Mutating a nanobody against a RelE/ParE family toxin

The target was a bacterial RelE/ParE family toxin from a type II toxin-antitoxin system.

Target sequence: MAYKIEWDIRAYRELKEINNKDAVRILNAVNKLYKQPYVSGEPLEGKFKGKYRMRVGDYRVIYWVKEDEKTVYIISVGHRKDIYR

Starting nanobody, numbered sequentially rather than by an antibody scheme: QVQLVESGGGLVQAGDSLRLACAASGITVSRATIGWFRQAPGKEREYIARIIWALDLTYYADSVKGRYTISRDNAKNTAYLQMNSLKPEDTANYYCAAYRGPYVGDDEDFYDYWGQGTQVTVSS

Predicted starting complex, target first:
């Protein structure tokens, strides 16, 4: 069973600022979330509890799994040093 | 209401060129991915090309690479598929489809909106 993937407008804007080659790598990795979102990333702790992080090279994708809607919501995409701002 | 309308199909001879259009309404295309698919009689639908609109980022399947080119017209909310050096095996019903987000995969189930198709027939 597949999950729907939805993008927050901020995450989409962040993706547009990334060079095309890296953006494609990130998008290929995000495609994996629609089948196995709990395995493909790692759960976050503390202030971000309930959210997940997926690593793609120097980039991080932060997402939330809305299980009751079968939806992965992409919250942010960015370089590892910038992702938590 | 979201609507995609393909146009530009027809009957041509092998070696000819043809340009399809996919006119979109009711959707913010600047945040969308537009995909092109085709289906020959008795065959499964084939993913052939797409553009992630805001990134101007295109992909082409090997079967059409080098012969087909996507372009976009932001003012008209329209994507175009230029098809050159057409072959009889390109004969199919051509569909455009849209996904509300960036998508680089080939899974047609990601595309939420579909046109009705335009027929392209290439005679030898």
């Amino acid at each position: 069973m597949a999950y729907k993937i939805e993008w927050d407008i901020r995450a989409y804007r962040e993706l547009k600022e990334i060079n095309n080659k890296d953006a494609v790598r990130i998008l290929n990795a995000v495609n994996k979330l629609y089948k196995q979102p709990y395995v493909s990333g790692e759960p976050l702790e503390g202030k971000f509890k309930g959210k997940y992080r997926m690593r793609v090279g120097d980039y991080r994708v932060i997402y939330w799994v809305k299980e009751d809607e079968k939806t992965v919501y992409i919250i942010s995409v960015g370089h590892r040093k910038d992702i938590y701002r | 209401q979201v609507q995609l309308v393909e146009s530009g199909g027809g009957l041509v001879q092998a070696g000819d060129s043809l340009r399809l259009a996919c006119a979109a309404s009711g959707i913010t295309v600047s945040r969308a991915t537009i995909g092109w698919f085709r289906q020959a009689p008795g065959k499964e639908r084939e993913y052939i090309a797409r553009i992630i609109w805001a990134l101007d980022l295109t992909y082409y399947a090997d079967s059409v690479k080098g012969r087909y080119t996507i372009s976009r017209d932001n003012a008209k909310n329209t994507a175009y598929l230029q098809m050159n050096s057409l072959k009889p095996e390109d004969t199919a019903n051509y569909y455009c489809a849209a996904y509300r987000g960036p998508y680089v995969g080939d899974d047609e189930d990601f595309y939420d909106y579909w046109g009705q198709g335009t027929q392209v027939t290439v005679s030898s």

All structures and effects on binding described here came from computational prediction, and none was measured in a laboratory.

The first candidate carried Y99M/V104D in the nanobody's CDR3 loop. Y99 had hydrogen-bonded to the backbone of target I5, and V104 had rested against target L27 and N28. Upon Y99M/V104D, the complex was predicted to form far less readily than with the starting design. No reliable binding geometry emerged. Losing the hydrogen bond or placing a charge beside a leucine could have been costly, but the effects could not be separated.

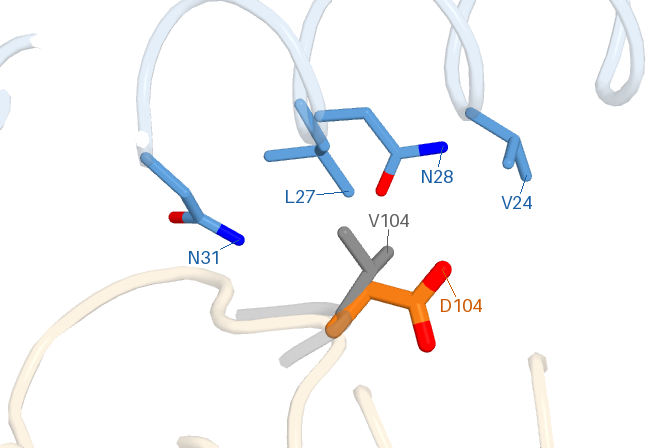
V104D is shown near target V24, L27, N28 and N31, with the old side chain gray, the new one orange and target residues blue. Here and below, any dashes link polar atoms that lie close in one sampled model; only those that persist from model to model count as bonds in the text.

A54F enlarged a CDR2 alanine that lay against Y12 and K16 on a target helix. The mutation seemed to leave predicted affinity about intact, and the starting design was retained. The phenylalanine kept both neighbors and reached target R13, while binder R31 lost its contacts with target I9 and Y12. The gain and the losses may have canceled out.

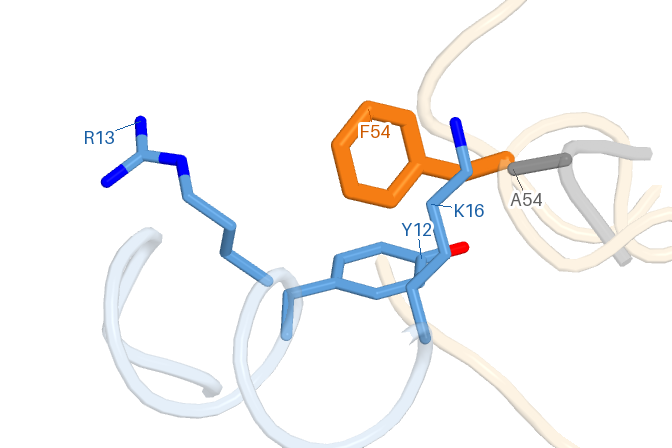
A54F is shown with target Y12, R13 and K16.

L57Y/Y99W replaced the CDR2 leucine touching target N20 and the CDR3 tyrosine bonded to target I5. The change hurt predicted binding relative to the starting design. The nanobody could not be placed with confidence, so there were no new contacts to interpret. Both side chains had grown, which made crowding one possible cause.

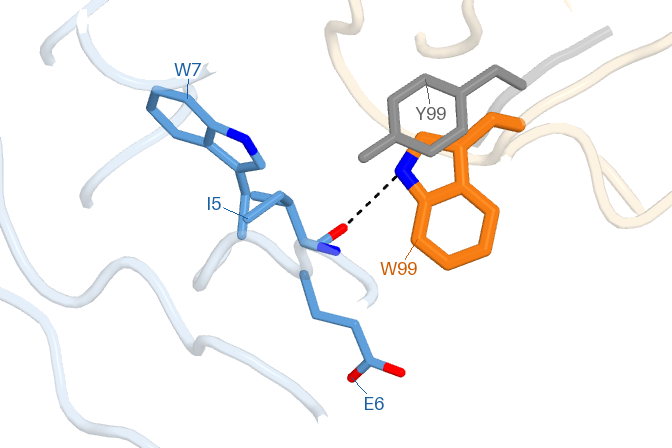
Y99W is shown with target I5, E6 and W7.

V104G removed the CDR3 side chain that met target L27 and N28. The model suggested that it greatly hindered recognition of the target, and gave no dependable arrangement for the complex. Glycine offers little nonpolar surface and makes a loop more flexible, so the valine, which was kept, probably supplied useful packing, stiffness or both.

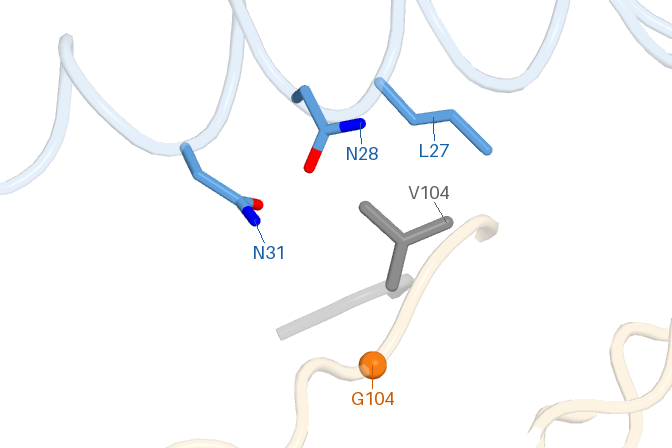
V104G is overlaid on the earlier design's pose beside target L27, N28 and N31.

F110V shrank a CDR3 residue that leaned on target Y34. Following this mutation, predicted binding was greatly enhanced, and the candidate became the best design so far. The valine still touched target Y34, and binder Y103 now did too. The smaller side chain may have preserved a nonpolar contact while letting the loop settle more closely around the target's ring.

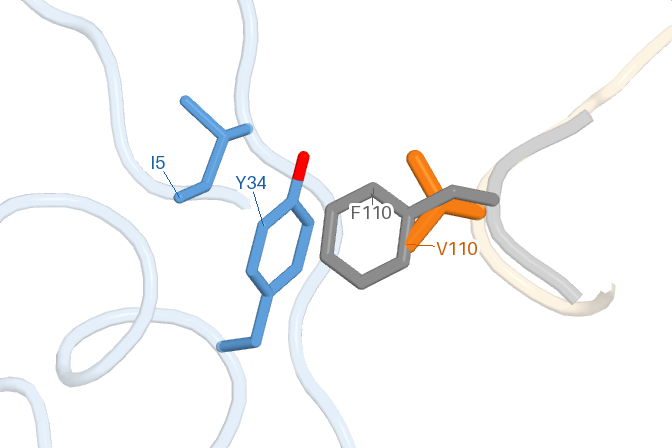
F110V is shown with target I5 and Y34.

With F110V carried forward, A54M lengthened the CDR2 alanine beside target Y12 and K16. Upon this mutation, the modeled complex formed less readily. Methionine kept the same partners, and binder L55 gained a contact with target L15, so the contacts did not explain the decline. Nor did size alone, since phenylalanine had been tolerated here.

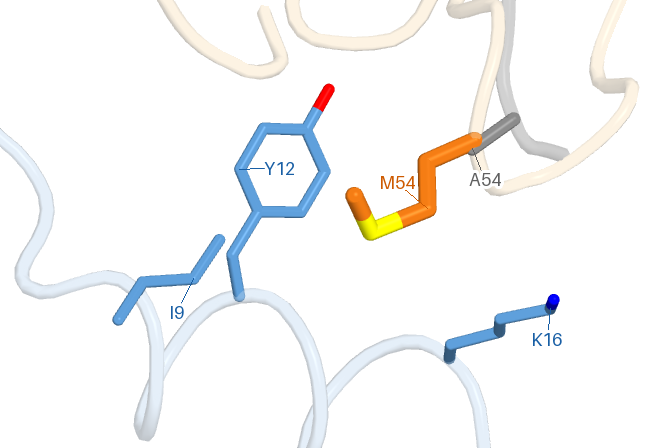
A54M is shown with target I9, Y12 and K16.

I52T/V110D made two nonpolar positions polar. I52 in CDR2 had only grazed target Y12 and L27, while V110 in CDR3 had sat against target Y34. The pair seemed to diminish predicted affinity sharply, and no trustworthy bound structure was found. Stripping water from an aspartate to press it against an aromatic ring was a plausible cost, though I52T could also have contributed.

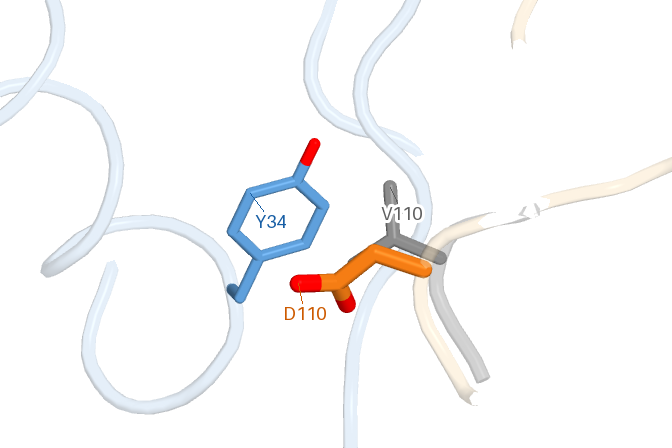
V110D is overlaid on the earlier design's pose beside target Y34.

L55N/Y103H altered a CDR2 leucine touching target K16 and a CDR3 tyrosine touching target N31 and Y34. The change hurt predicted binding. Binder N55 had no stable partner, and H103 hydrogen-bonded to target N31 but no longer reached Y34. In CDR2, W53 took over from A54 against target Y12 and K16, and D56 bonded to target N20. The new hydrogen bonds apparently did not repay the lost packing, perhaps because exposed polar groups already bond well with water.

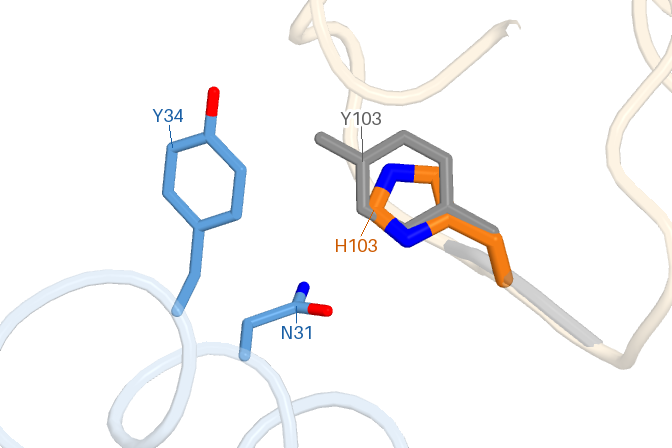
Y103H is shown with target N31 and Y34.

A54V/L57Y enlarged two CDR2 residues. In the best design so far, A54 met target Y12 and K16, and L57 lay against target V24. The model suggested that the pair strongly hindered recognition. Binder V54 kept only target K16, while Y57 stayed on V24. The backbones of binder R31 and L55 bonded to target Y12 and N20, respectively, and L55 traded target K16 for A23. The added bulk may have shifted the loop into a poorer fit, though neither mutation could be singled out.

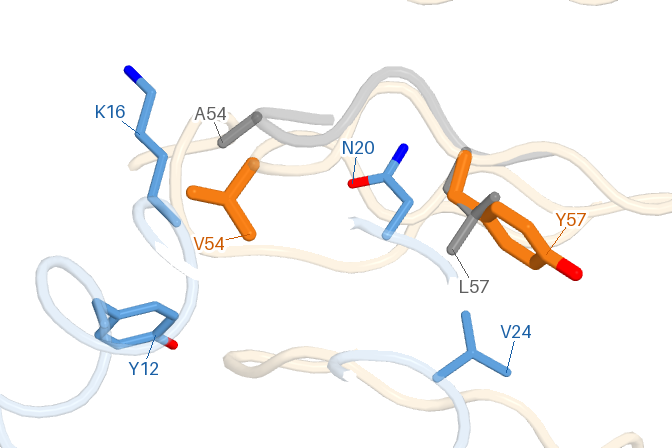
A54V/L57Y is shown with target Y12, K16, N20 and V24.

V29S/D107W changed a CDR1 residue and a CDR3 residue, neither in consistent contact with the target. Following these mutations, predicted binding was enhanced, and both were carried forward with F110V. Binder S29 still had no steady partner, but W107 lay against target Y34 and K35. A broad tryptophan ring suits both a tyrosine and the hydrocarbon stem of a lysine, which offered a plausible reason, although neither mutation was tested alone.

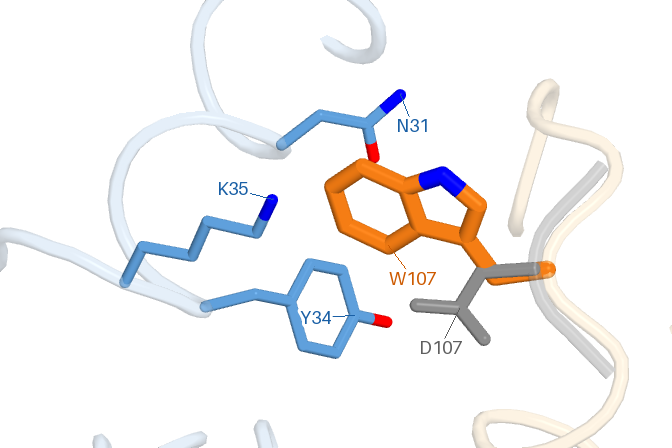
D107W is shown with target N31, Y34 and K35.

A32Y/Y99I replaced a CDR1 alanine that brushed target Y12 and the CDR3 tyrosine bonded to the backbone of target I5. Upon these mutations, the complex was predicted to form more readily, and the candidate became the best design so far. Binder Y32 made no lasting contact, and I99 only skimmed target Y34. Elsewhere, binder R100 gained a salt bridge with target E6, and W107 extended to target M1 and N31. The benefit therefore seemed indirect, perhaps from a repositioned CDR3, and the old hydrogen bond was dispensable in this setting.

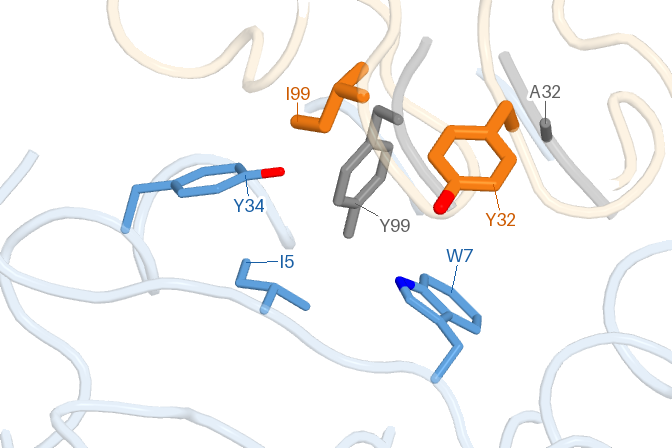
A32Y/Y99I is shown with target I5, W7 and Y34.

D112V replaced a CDR3 aspartate that formed a salt bridge with K4 on a target strand. The mutation seemed to diminish predicted affinity and was dropped. The valine found no regular partner, and binder W107 lost touch with target N31. A nonpolar side chain cannot balance a lysine's positive charge, so the missing ion pair was the likely cause.

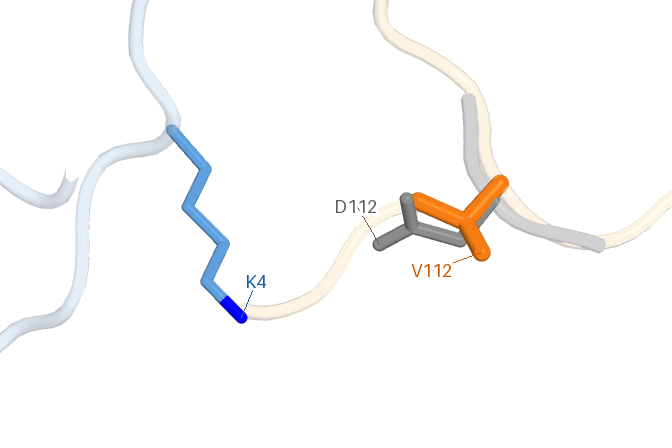
D112V is shown with target K4.

D109L replaced another CDR3 aspartate, which rested on target M1 and hydrogen-bonded to its backbone. The change hurt predicted binding severely. The leucine did not engage the target steadily, binder W107 exchanged target M1 and N31 for A2, and binder A54 lost target K16, although I99 settled against target Y34. Leucine's side chain cannot hydrogen-bond, and the scattered shifts suggested that the aspartate had helped anchor the loop.

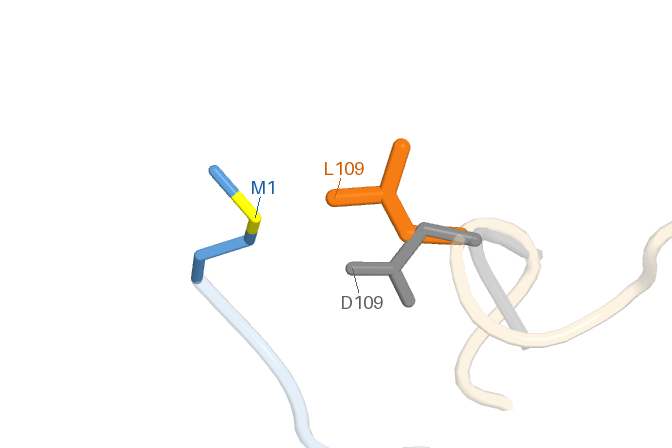
D109L is shown with target M1.

R100K exchanged the CDR3 arginine paired with target E6 for another positive residue. The model suggested that this had little effect on recognition, and arginine was retained. The lysine lost the salt bridge and only brushed target I5. That bridge thus seemed to contribute little, a reminder that an attractive contact need not be an important one.

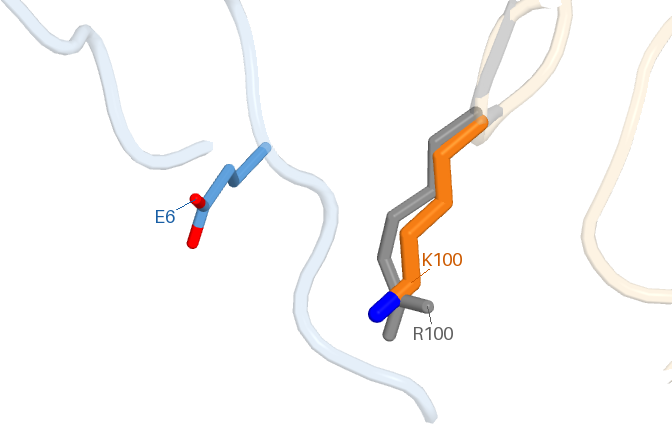
R100K is shown with target E6.

R100N/W107I changed the same arginine, partner of target E6, and the CDR3 tryptophan covering target M1, N31, Y34 and K35. Following these mutations, predicted binding was greatly reduced. Binder N100 hydrogen-bonded to target E6, while I107 reached only target M1. Because the salt bridge had seemed expendable, losing the ring's broad surface was the likelier cause, but removing the positive charge might also have mattered.

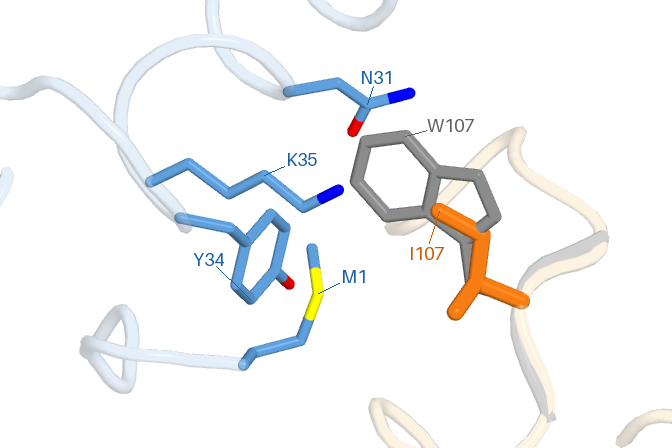
W107I is shown with target M1, N31, Y34 and K35.

V104L/D109L altered the CDR3 valine on target L27 and N28 together with the aspartate bonded to target M1. Upon this pair, the modeled complex formed far less readily. Binder L104 added target V24 to its neighbors, and the backbone of binder S30 bonded to target Y12. However, L109 had no stable contact, and binder L57, Y103 and W107 lost target N20, N31 and M1, respectively. D109L alone had caused a large decline, so the effect of V104L remained unresolved.

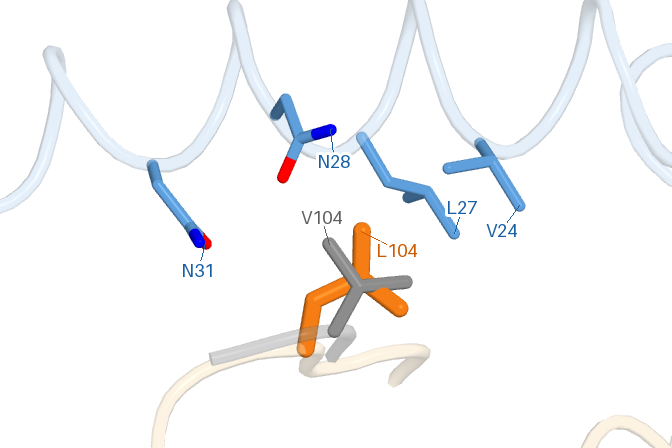
V104L is shown with target V24, L27, N28 and N31.

The best design overall carried V29S/A32Y/Y99I/D107W/F110V. It was predicted to bind far better than the starting nanobody, and its interface was modeled with confidence.

Final sequence: QVQLVESGGGLVQAGDSLRLACAASGITSSRYTIGWFRQAPGKEREYIARIIWALDLTYYADSVKGRYTISRDNAKNTAYLQMNSLKPEDTANYYCAAIRGPYVGDWEDVYDYWGQGTQVTVSS

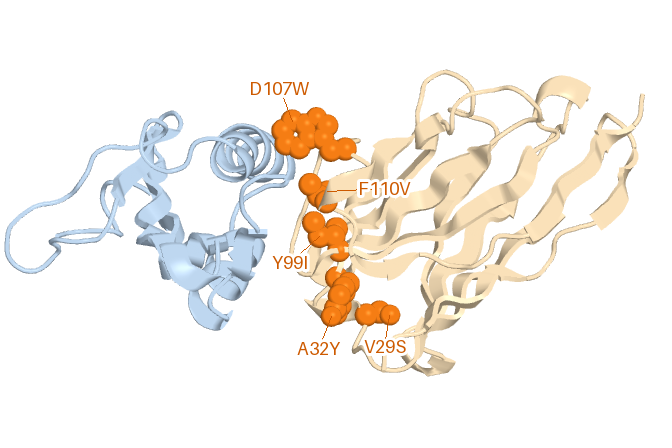
The whole final complex is shown with the target pale blue, the binder pale orange and the side chains that differ from the start as orange spheres.

The predictions favored a binder whose CDR3 fitted nonpolar side chains closely around target Y34: a compact valine at 110, a broad tryptophan at 107 and a tyrosine at 103, though the last two were changed only in pairs. Binder V104 covered target L27 and N28, and P102, never mutated, met target W7, Y12, L15 and L27. Aspartates were favored at 109, for the backbone of target M1, and at 112, for target K4. Position 100 accepted arginine or lysine. In CDR2, A54, L55 and L57 lay along target Y12, K16 and N20, and no candidate that altered them improved predicted binding.

The predictions disfavored glycine at binder position 104, methionine at 54 and nonpolar replacements for the aspartates at 109 and 112. Paired mutations also argued, less firmly, against aspartate at 104 or 110 and against shrinking W107. Additional contacts alone did not mark a better design, since several candidates that gained them fared worse.